# Nanobody against a Tubby C-terminal domain-containing protein

The target is a Tubby C-terminal domain-containing protein from Acereae, and the binder is a nanobody.

Target sequence: MENPVWDDGIPMISVVGDNFCVPYGLEMVVKKKIHGFKKVHYDVYDTSGNLLLQVDGNVWKLQKKRVMRDPSGLPLLTMRCKSFKWKKEWTVSPGESPEENVLFKVEESNPLRLKTRLDVFLEDKKSDKKNHSDFHVNGRFNSLSFKVYRGKSAIAQVNHHYSWGSFCKGKENFRVKVHPEVDYSFIMALLVILDEVDN

Starting nanobody sequence, the first parent sequence: QVQLVESGGGLVQPGGSLRLSCVDSRSLSDALRMNWYRQAPGKERELVAALIVGFPTYYADSVKGRFTISRDNAKNTVYLQMRDLKPEDTAVYYCNLAYRGSYRDGPWGQGTQVTVSS

Folding the sequences together gives this model.
């Protein structure tokens, strides 16, 4: 078992779609680029070099919007930031649909909780009753210390073994291990949001 | 509107073969992941095989080498070829397909019963 700490009991986590779940798990190779005028771009590959996802957006002129696309250019998700009282809240909607068709929301965690950075709330079905998140993200993007959790189970994390040996060290070129049957487009959306929150 | 129909199940002796078929009203050219699951009485539904565009084909360890998933886009059909069947393969088999641009994966069909017994 080459993966460090996978909980075998995790069911399929299909937030965007089953086609983004890989039964044997996945390692994403993430390459971040910043273009002039504060445009941000991410390319995401598998370890064989096949393009999996692309994310584009502007840092500040446009409502802090990010659009994720598949390799054919089809929009998969739109991530939009809005201020909610004293917190930033991100809404993630399918394709380029209006904000009212939200799949999930992401909030910055209480600043007094030093380790947890993001709380994630699915809009799918009826659990508005609880005050705890469906998922959370610990650690920071800039130090490549992040892990994504469902409860106590890590479902994605940085692969430090390769990140230390990569051509461009740090936040511009790194690898993320994704648990078997976990939606990698969902994980990548959380990483894009974490990057925005840390910067 | 959406009709996903599994067929090809039946009663077979140990060591026998069956080929399951899955037909959906939607075009397979837009399908990105094609799955066969099974559910034995009293057990949870388990993934048996998955044909995932751009990734290696998946087989559960219990069926690897005996089952083959395939598709025929012209017939709009996904197949599960089962060989060397064992009593442990007895279950209801379900097909499930994920399509490009879909955000809620399609409904489950009724399934097709496979029974392996002497």
């Amino acid at each position: 078992m080459e993966n460090p700490v996978w909980d075998d009991g995790i069911p399929m986590i299909s937030v965007v779609g089953d086609n983004f779940c890989v039964p044997y798990g996945l390692e994403m190779v993430v390459k971040k680029k910043i273009h002039g005028f504060k445009k941000v771009h991410y390319d995401v590959y598998d370890t064989s070099g096949n393009l999996l996802l692309q994310v584009d957006g502007n840092v500040w002129k446009l409502q802090k919007k990010r659009v994720m696309r598949d390799p054919s250019g089809l929009p998969l998700l739109t991530m939009r930031c809005k201020s909610f009282k004293w917190k930033k809240e991100w809404t993630v909607s399918p394709g380029e649909s209006p904000e009212e068709n939200v799949l999930f929301k992401v909030e910055e965690s209480n600043p007094l909780r030093l380790k947890t950075r993001l709380d994630v709330f699915l809009e799918d079905k009826k659990s508005d009753k609880k005050n705890h998140s469906d998922f959370h993200v610990n650690g920071r993007f800039n130090s490549l210390s992040f892990k994504v959790y469902r409860g106590k189970s890590a479902i994605a994390q940085v692969n430090h073994h390769y990140s230390w040996g990569s051509f461009c060290k740090g936040k511009e070129n790194f690898r993320v291990k994704v648990h078997p049957e976990v939606d990698y487009s969902f994980i990548m959306a959380l990483l894009v949001i974490l990057d925005e929150v840390d910067n | 509107q959406v009709q996903l129909v599994e067929s090809g199940g039946g009663l077979v002796q140990p060591g026998g073969s069956l080929r399951l078929s899955c037909v959906d009203s939607r075009s397979l050219s837009d399908a990105l992941r094609m799955n066969w699951y099974r559910q034995a009485p009293g057990k949870e539904r388990e993934l048996v095989a998955a044909l995932i565009v751009g990734f290696p084909t998946y087989y559960a360890d219990s069926v690897k080498g005996r089952f083959t998933i395939s598709r025929d886009n012209a017939k709009n059909t996904v197949y599960l070829q089962m060989r060397d069947l064992k009593p442990e393969d007895t279950a209801v088999y379900y097909c499930n397909l994920a399509y490009r641009g879909s955000y809620r994966d399609g409904p489950w069909g009724q399934g097709t019963q496979v029974t392996v017994s002497s």

No binding was measured for anything on this page: the structures and the effects of every substitution are computed predictions.

## CDR3 beside target D18

The first step was D105P, in CDR3. Engineered into the parent sequence, it was predicted to loosen binding to the target, so the starting design stayed the parent. Binder D105 had sat close to target D18, acid near acid. Removing that like charge might have been expected to help, but with P105 the model could not settle on a reliable placement. Proline is rigid, and a likely reason is that it disturbed the shape of the CDR3 loop.

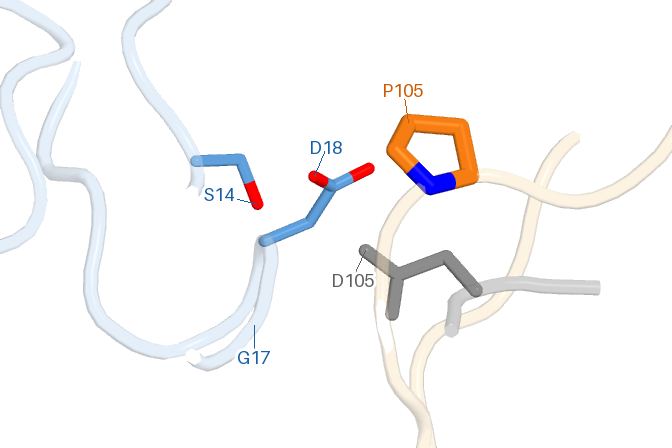
D105P near target S14, G17 and D18, with the old side chain in gray, the new one in orange and the target's residues in blue; the variant is laid onto the earlier design's pose. Throughout, dashed lines are the polar contacts of just the one model drawn; only those that persist from model to model count as bonds in the text.

The next step was A98S, also in CDR3. According to the structural model, it increased predicted binding to the target, and S98 was carried forward in a new parent sequence. A98 had only rested against target D18. S98 kept that contact and added an H-bond to D18, which probably explains the gain, since a small polar side chain suits an acidic neighbour better than a methyl group does. The change had costs elsewhere: binder R33 lost its H-bond to the backbone of D18 and its contact with target P23.

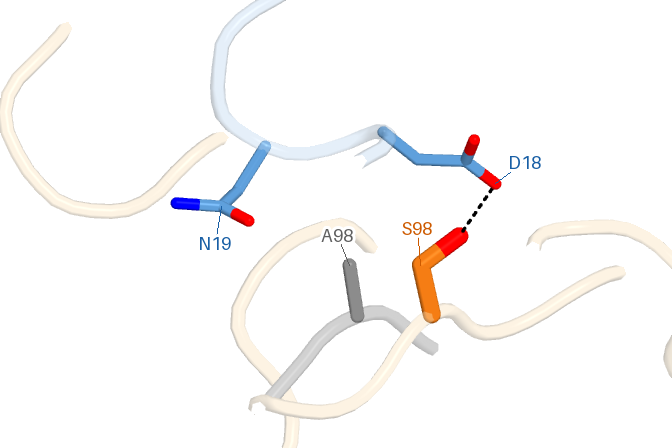
A98S beside target D18 and N19.

Step 3 joined two CDR3 substitutions, S102R/G106N. With the pair introduced, the predicted verdict for binding was improvement, and both were carried forward. Neither position had a steady target contact before or after. Around them, binder R33 regained its contact with target P23, while binder I52 lost one with target V22. These contacts do not explain the gain, and because the two substitutions arrived together, neither can be credited alone.

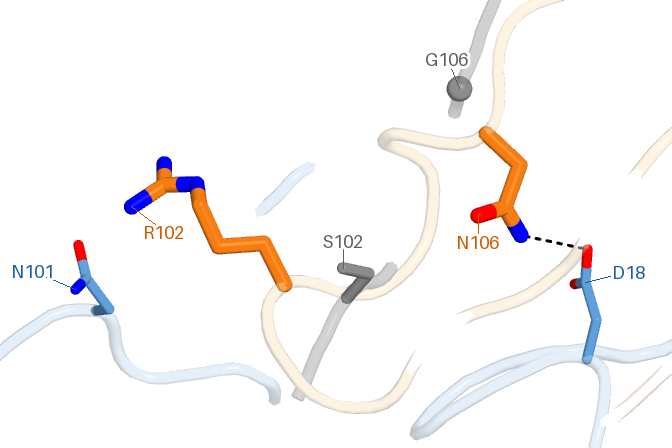
S102R/G106N with target D18 and N101, the old binder laid onto the new pose.

## CDR2 and CDR1 over target N19, V22 and E181

Step 4 was F55I, in CDR2. Comment attached to F55I: it seemed to hurt binding, with a large predicted loss, and F55 was kept. In the parent sequence, F55 lay against target V22, L26, L52 and Y184, a largely hydrophobic surface. I55 touched only V22. Isoleucine is hydrophobic too, but it is smaller and has no aromatic ring, so it probably filled this site poorly. Binder R33 also lost its contacts with target N19 and P23.

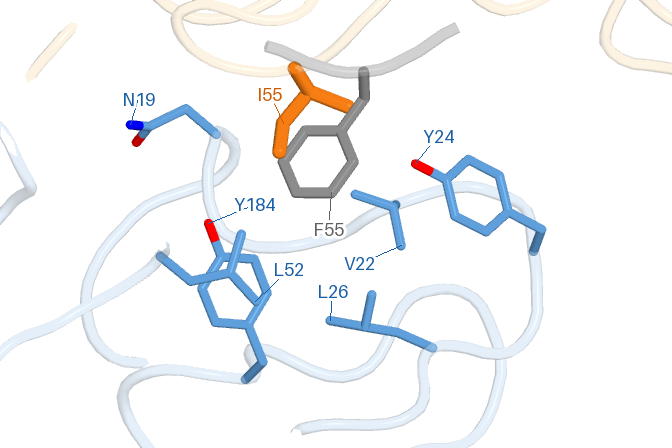
F55I among target N19, V22, Y24, L26, L52 and Y184.

Step 5 was L32S, in CDR1. Engineered into the parent sequence, it was predicted to loosen binding to the target, and L32 stayed. Both L32 and S32 rested against target N19, so the contact survived in name. Serine is smaller and more polar, and probably buried less greasy surface there. Binder R33, close by in CDR1, no longer touched N19.

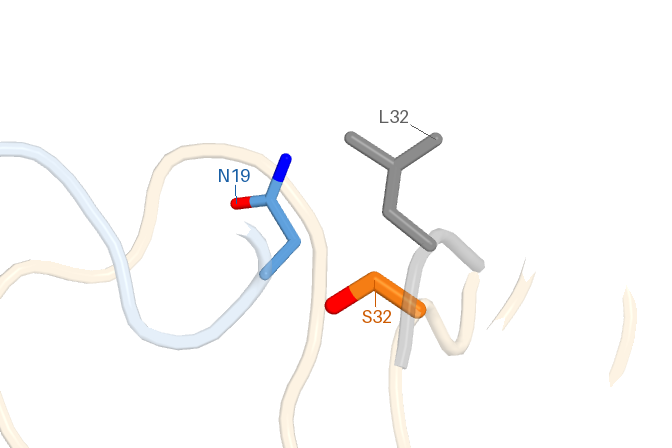
L32S beside target N19.

Step 6 returned to CDR2 with F55Y. According to the structural model, it greatly decreased predicted binding to the target, and the parent sequence was unchanged. Tyrosine keeps the ring of phenylalanine and adds a hydroxyl. The binder sat differently on the target, and Y55 kept only V22, losing L26, L52 and Y184. A plausible reading is that the extra polar group was poorly suited to such hydrophobic surroundings.

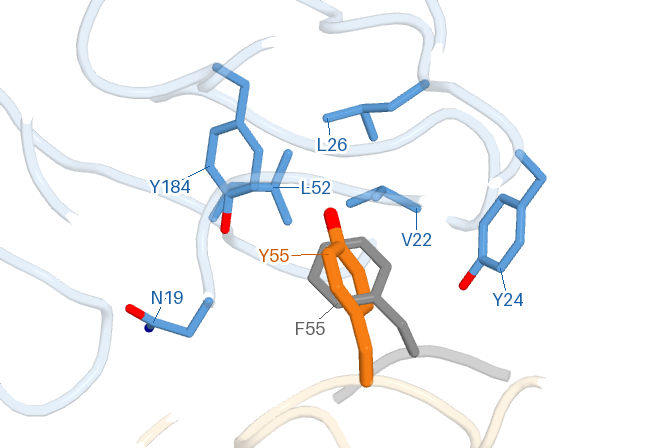
F55Y among target N19, V22, Y24, L26, L52 and Y184.

Step 7 was R33I, in CDR1. With R33I introduced, the predicted verdict for binding was severe impairment, and R33 was retained. The R33 side chain had done several jobs at once: a salt bridge with target E181, an H-bond to the backbone of target C21, and contact with target N19 and P23. With I33 the model gave no dependable placement. Isoleucine has no charge to offer E181 and cannot form H-bonds through its side chain, which probably accounts for much of the loss.

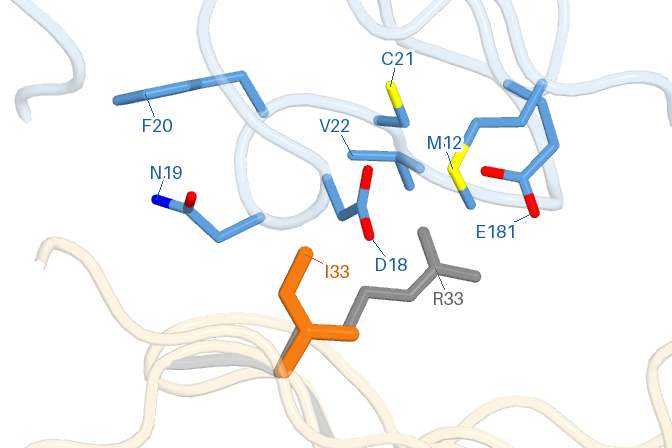
R33I near target M12, D18, N19, F20, C21, V22 and E181, the variant laid onto the earlier design's pose.

## CDR1 and CDR3 around target D18 and N19

Step 8 paired L32I in CDR1 with Y103M in CDR3. Comment attached to L32I/Y103M: the pair seemed to hurt binding, by prediction, and neither was kept. I32 still rested against target N19. Y103 had made only marginal contact with target S14, whereas M103 formed an H-bond to target D18 through its own backbone. The whole binder shifted, however, and binder S98 lost its H-bond to D18. That loss may have outweighed the new bond, but the step cannot say which substitution was responsible.

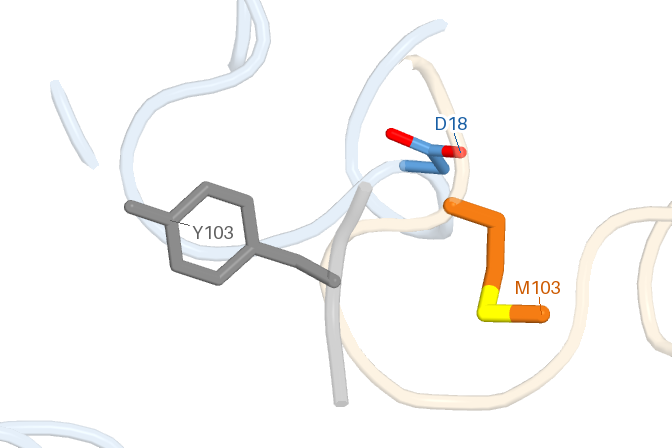
Y103M near target D18, the old binder laid onto the new pose.

Step 9 was Y103Q alone. Engineered into the parent sequence, it was predicted to preserve binding to the target at about the same level, and Y103 was left in place. Y103 had grazed target S14, and Q103 grazed target D18 instead. One marginal contact was traded for another, which fits the flat result. It suggests that a tyrosine is not required here, although it does not test the methionine of the previous step.

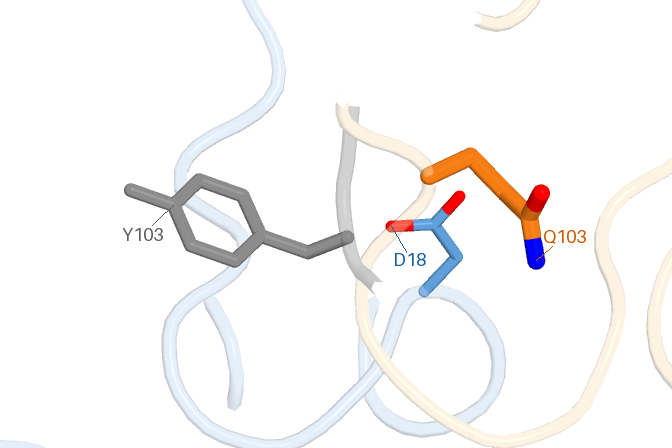
Y103Q near target D18, the old binder laid onto the new pose.

Step 10 was R33M, in CDR1. According to the structural model, it greatly decreased predicted binding to the target, and R33 stayed again. Methionine is long and flexible, unlike the isoleucine tried earlier, yet the model again found no trustworthy placement. What both replacements lack is the positive charge that faced target E181 and the side-chain H-bonding that reached the backbone of target C21. Hydrophobic bulk was evidently no substitute in the model.

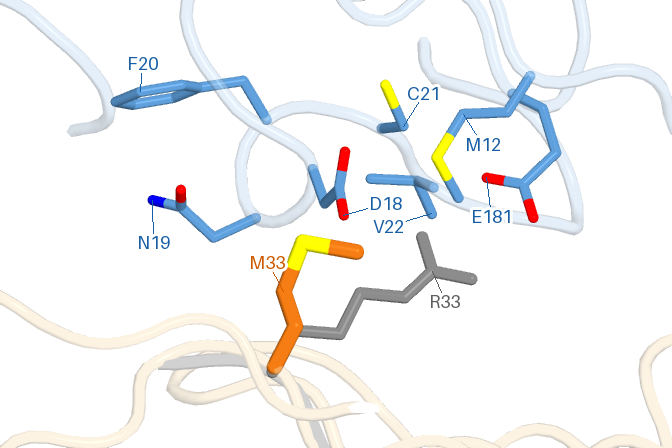
R33M near target M12, D18, N19, F20, C21, V22 and E181, the variant laid onto the earlier design's pose.

## CDR2 position 55 and CDR3 position 98

Step 11 was F55L, in CDR2. With F55L introduced, the predicted verdict for binding was severe impairment, and F55 was kept. Leucine is hydrophobic, like the phenylalanine that lay against target V22, L26, L52 and Y184, but it lacks the broad aromatic ring. No reliable placement emerged, so its contacts cannot be read. As with isoleucine, the loss of aromatic surface is the likeliest reason.

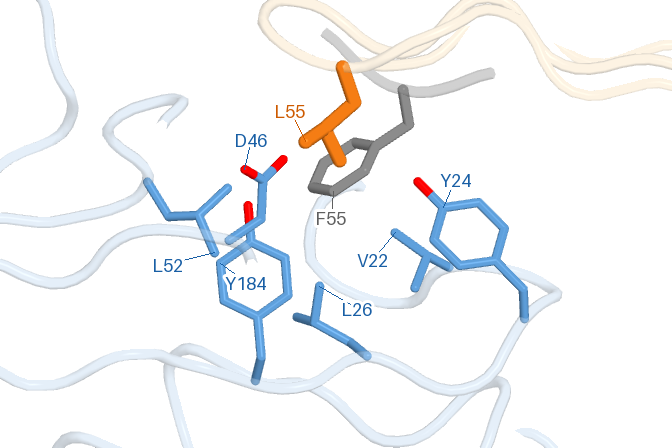
F55L among target V22, Y24, L26, D46, L52 and Y184.

Step 12 was S98F, in CDR3. Comment attached to S98F: it seemed to hurt binding, with a large predicted loss, and S98 remained. The serine had made an H-bond to target D18. Phenylalanine cannot replace that bond through its side chain, and it is far bulkier. The model lost its confident placement, probably because a large, greasy ring fitted badly beside an acidic residue.

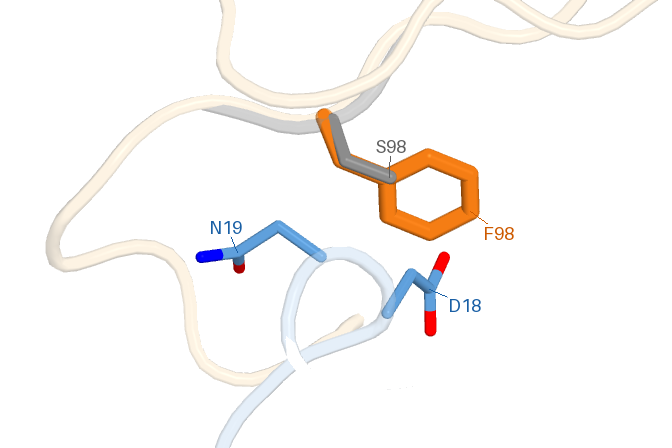
S98F beside target D18 and N19, the variant laid onto the earlier design's pose.

## CDR2 along target P23 and Y24, and the neighbouring loops

Step 13 joined two CDR2 substitutions, P56R/Y58I. Engineered into the parent sequence, the pair was predicted to loosen binding to the target, and neither was carried forward. P56 had lain against target Y24 and made an H-bond to it through the binder's backbone. R56 made an H-bond to Y24 and added a salt bridge with target D46. I58, like Y58, touched target P23 and Y24. The binder shifted, and R33 lost its contacts with target N19 and P23. A new salt bridge was therefore not enough, and the contacts do not show which substitution did the harm.

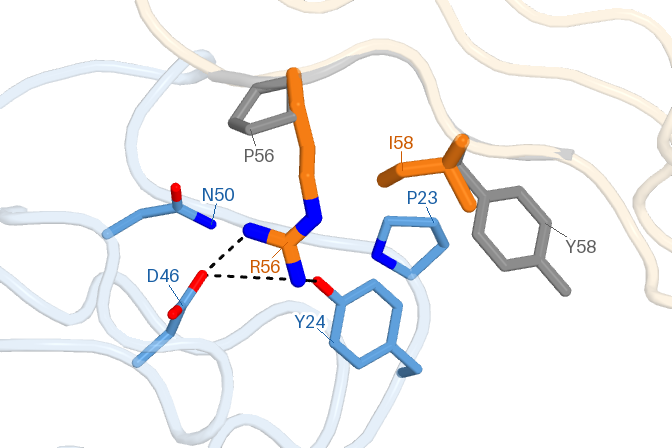
P56R/Y58I near target P23, Y24, D46 and N50, the old binder laid onto the new pose.

Step 14 was S98R, in CDR3. According to the structural model, it greatly decreased predicted binding to the target, and S98 was kept. On charge alone, an arginine facing target D18 looks attractive. Even so, the model had no firm placement for it. Arginine is much larger than serine, and lack of room is the likeliest cause, which also fits the result with phenylalanine.

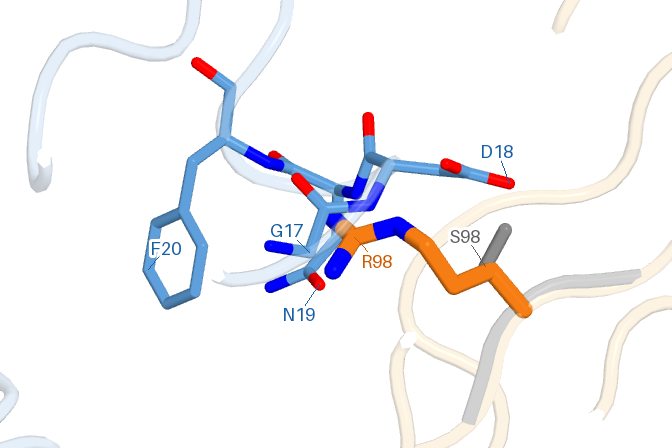
S98R near target G17, D18, N19 and F20, the variant laid onto the earlier design's pose.

Step 15 paired L32A in CDR1 with N106G in CDR3, the latter restoring the starting residue. With the pair introduced, the predicted verdict for binding was severe impairment, and the parent sequence stood. A32 still rested against target N19, but with a much smaller side chain than leucine. Position 106 had no steady contact either way. The binder shifted, R33 lost N19, and binder R100 lost target L74. The smaller residue at 32 may have contributed, but the two effects were not separated.

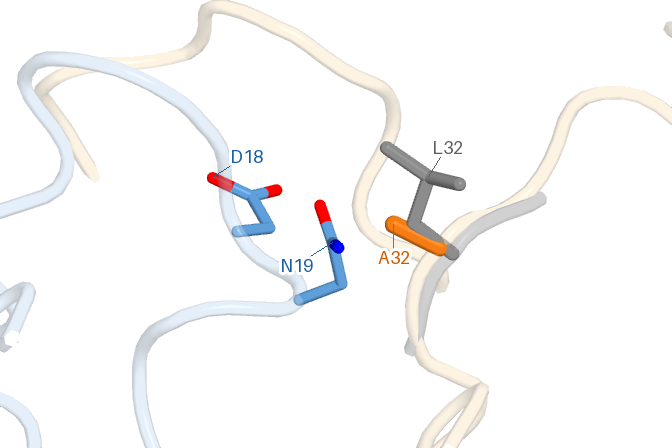
L32A near target D18 and N19, the old binder laid onto the new pose.

Step 16 was T57P, in CDR2. Comment attached to T57P: it seemed to help binding, by prediction, and P57 joined the parent sequence. Neither T57 nor P57 had a steady target contact. The binder shifted, and I52 exchanged target P23 for N19 and V22. That same exchange accompanied substitutions predicted to do harm, so it does not explain the gain. Proline may have helped by stiffening the loop, but this is only a guess.

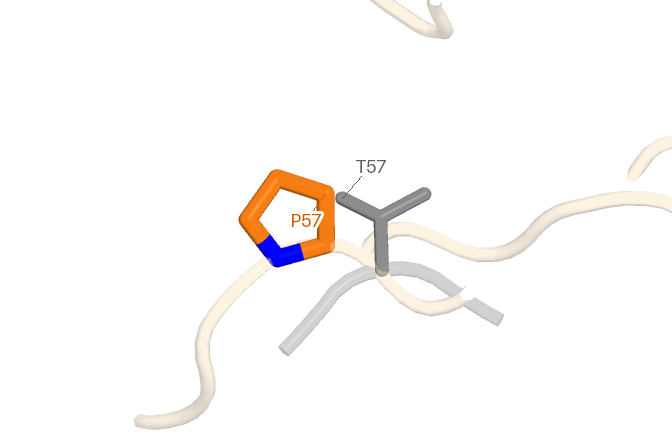
T57P in CDR2, where no target residue is close enough to be drawn.

The overall best design was therefore the starting sequence with T57P/A98S/S102R/G106N, predicted to bind far better than the start.

Final nanobody sequence: QVQLVESGGGLVQPGGSLRLSCVDSRSLSDALRMNWYRQAPGKERELVAALIVGFPPYYADSVKGRFTISRDNAKNTVYLQMRDLKPEDTAVYYCNLSYRGRYRDNPWGQGTQVTVSS

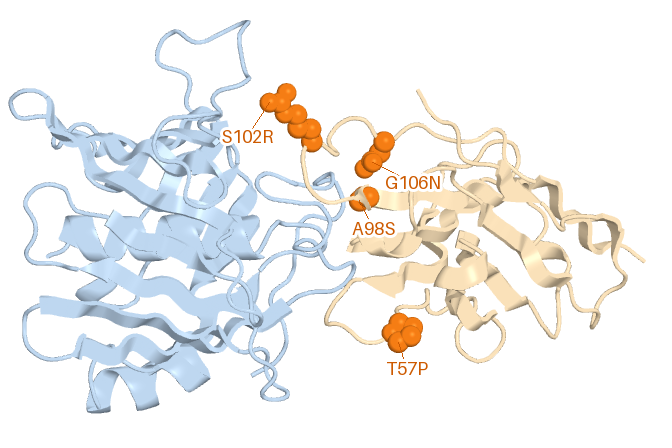
The whole final complex, with the target in pale blue, the binder in pale orange and the side chains that differ from the start as orange spheres.

## What this target wants from a binder

The predictions favor a phenylalanine at position 55, set against target V22, L52 and Y184. Isoleucine, leucine and tyrosine were all predicted to be much worse, so neither hydrophobicity nor an aromatic ring was enough alone.

Position 33 needs arginine, for the salt bridge with target E181 and the H-bond to the backbone of target C21. Uncharged isoleucine and methionine should be avoided; lysine was never tried.

Position 98 wants something small beside target D18, preferably serine, which can H-bond to it. Alanine was workable but weaker, while phenylalanine and arginine were predicted to be very poor.

Position 32 favors leucine against target N19. Serine alone was predicted to be worse; isoleucine and alanine also fell short, but only alongside other substitutions.

Some advice is looser. P57 was favored on its own, and R102 with N106 as a pair, all without steady target contacts. Position 103 tolerated glutamine, and proline at 105 is best avoided. P56 and Y58 are safer left together, since only their joint replacement was tested. The salt bridge from binder R104 to target D124 and the contact of binder L47 with target P23 persist in the final model, but neither was tested by substitution.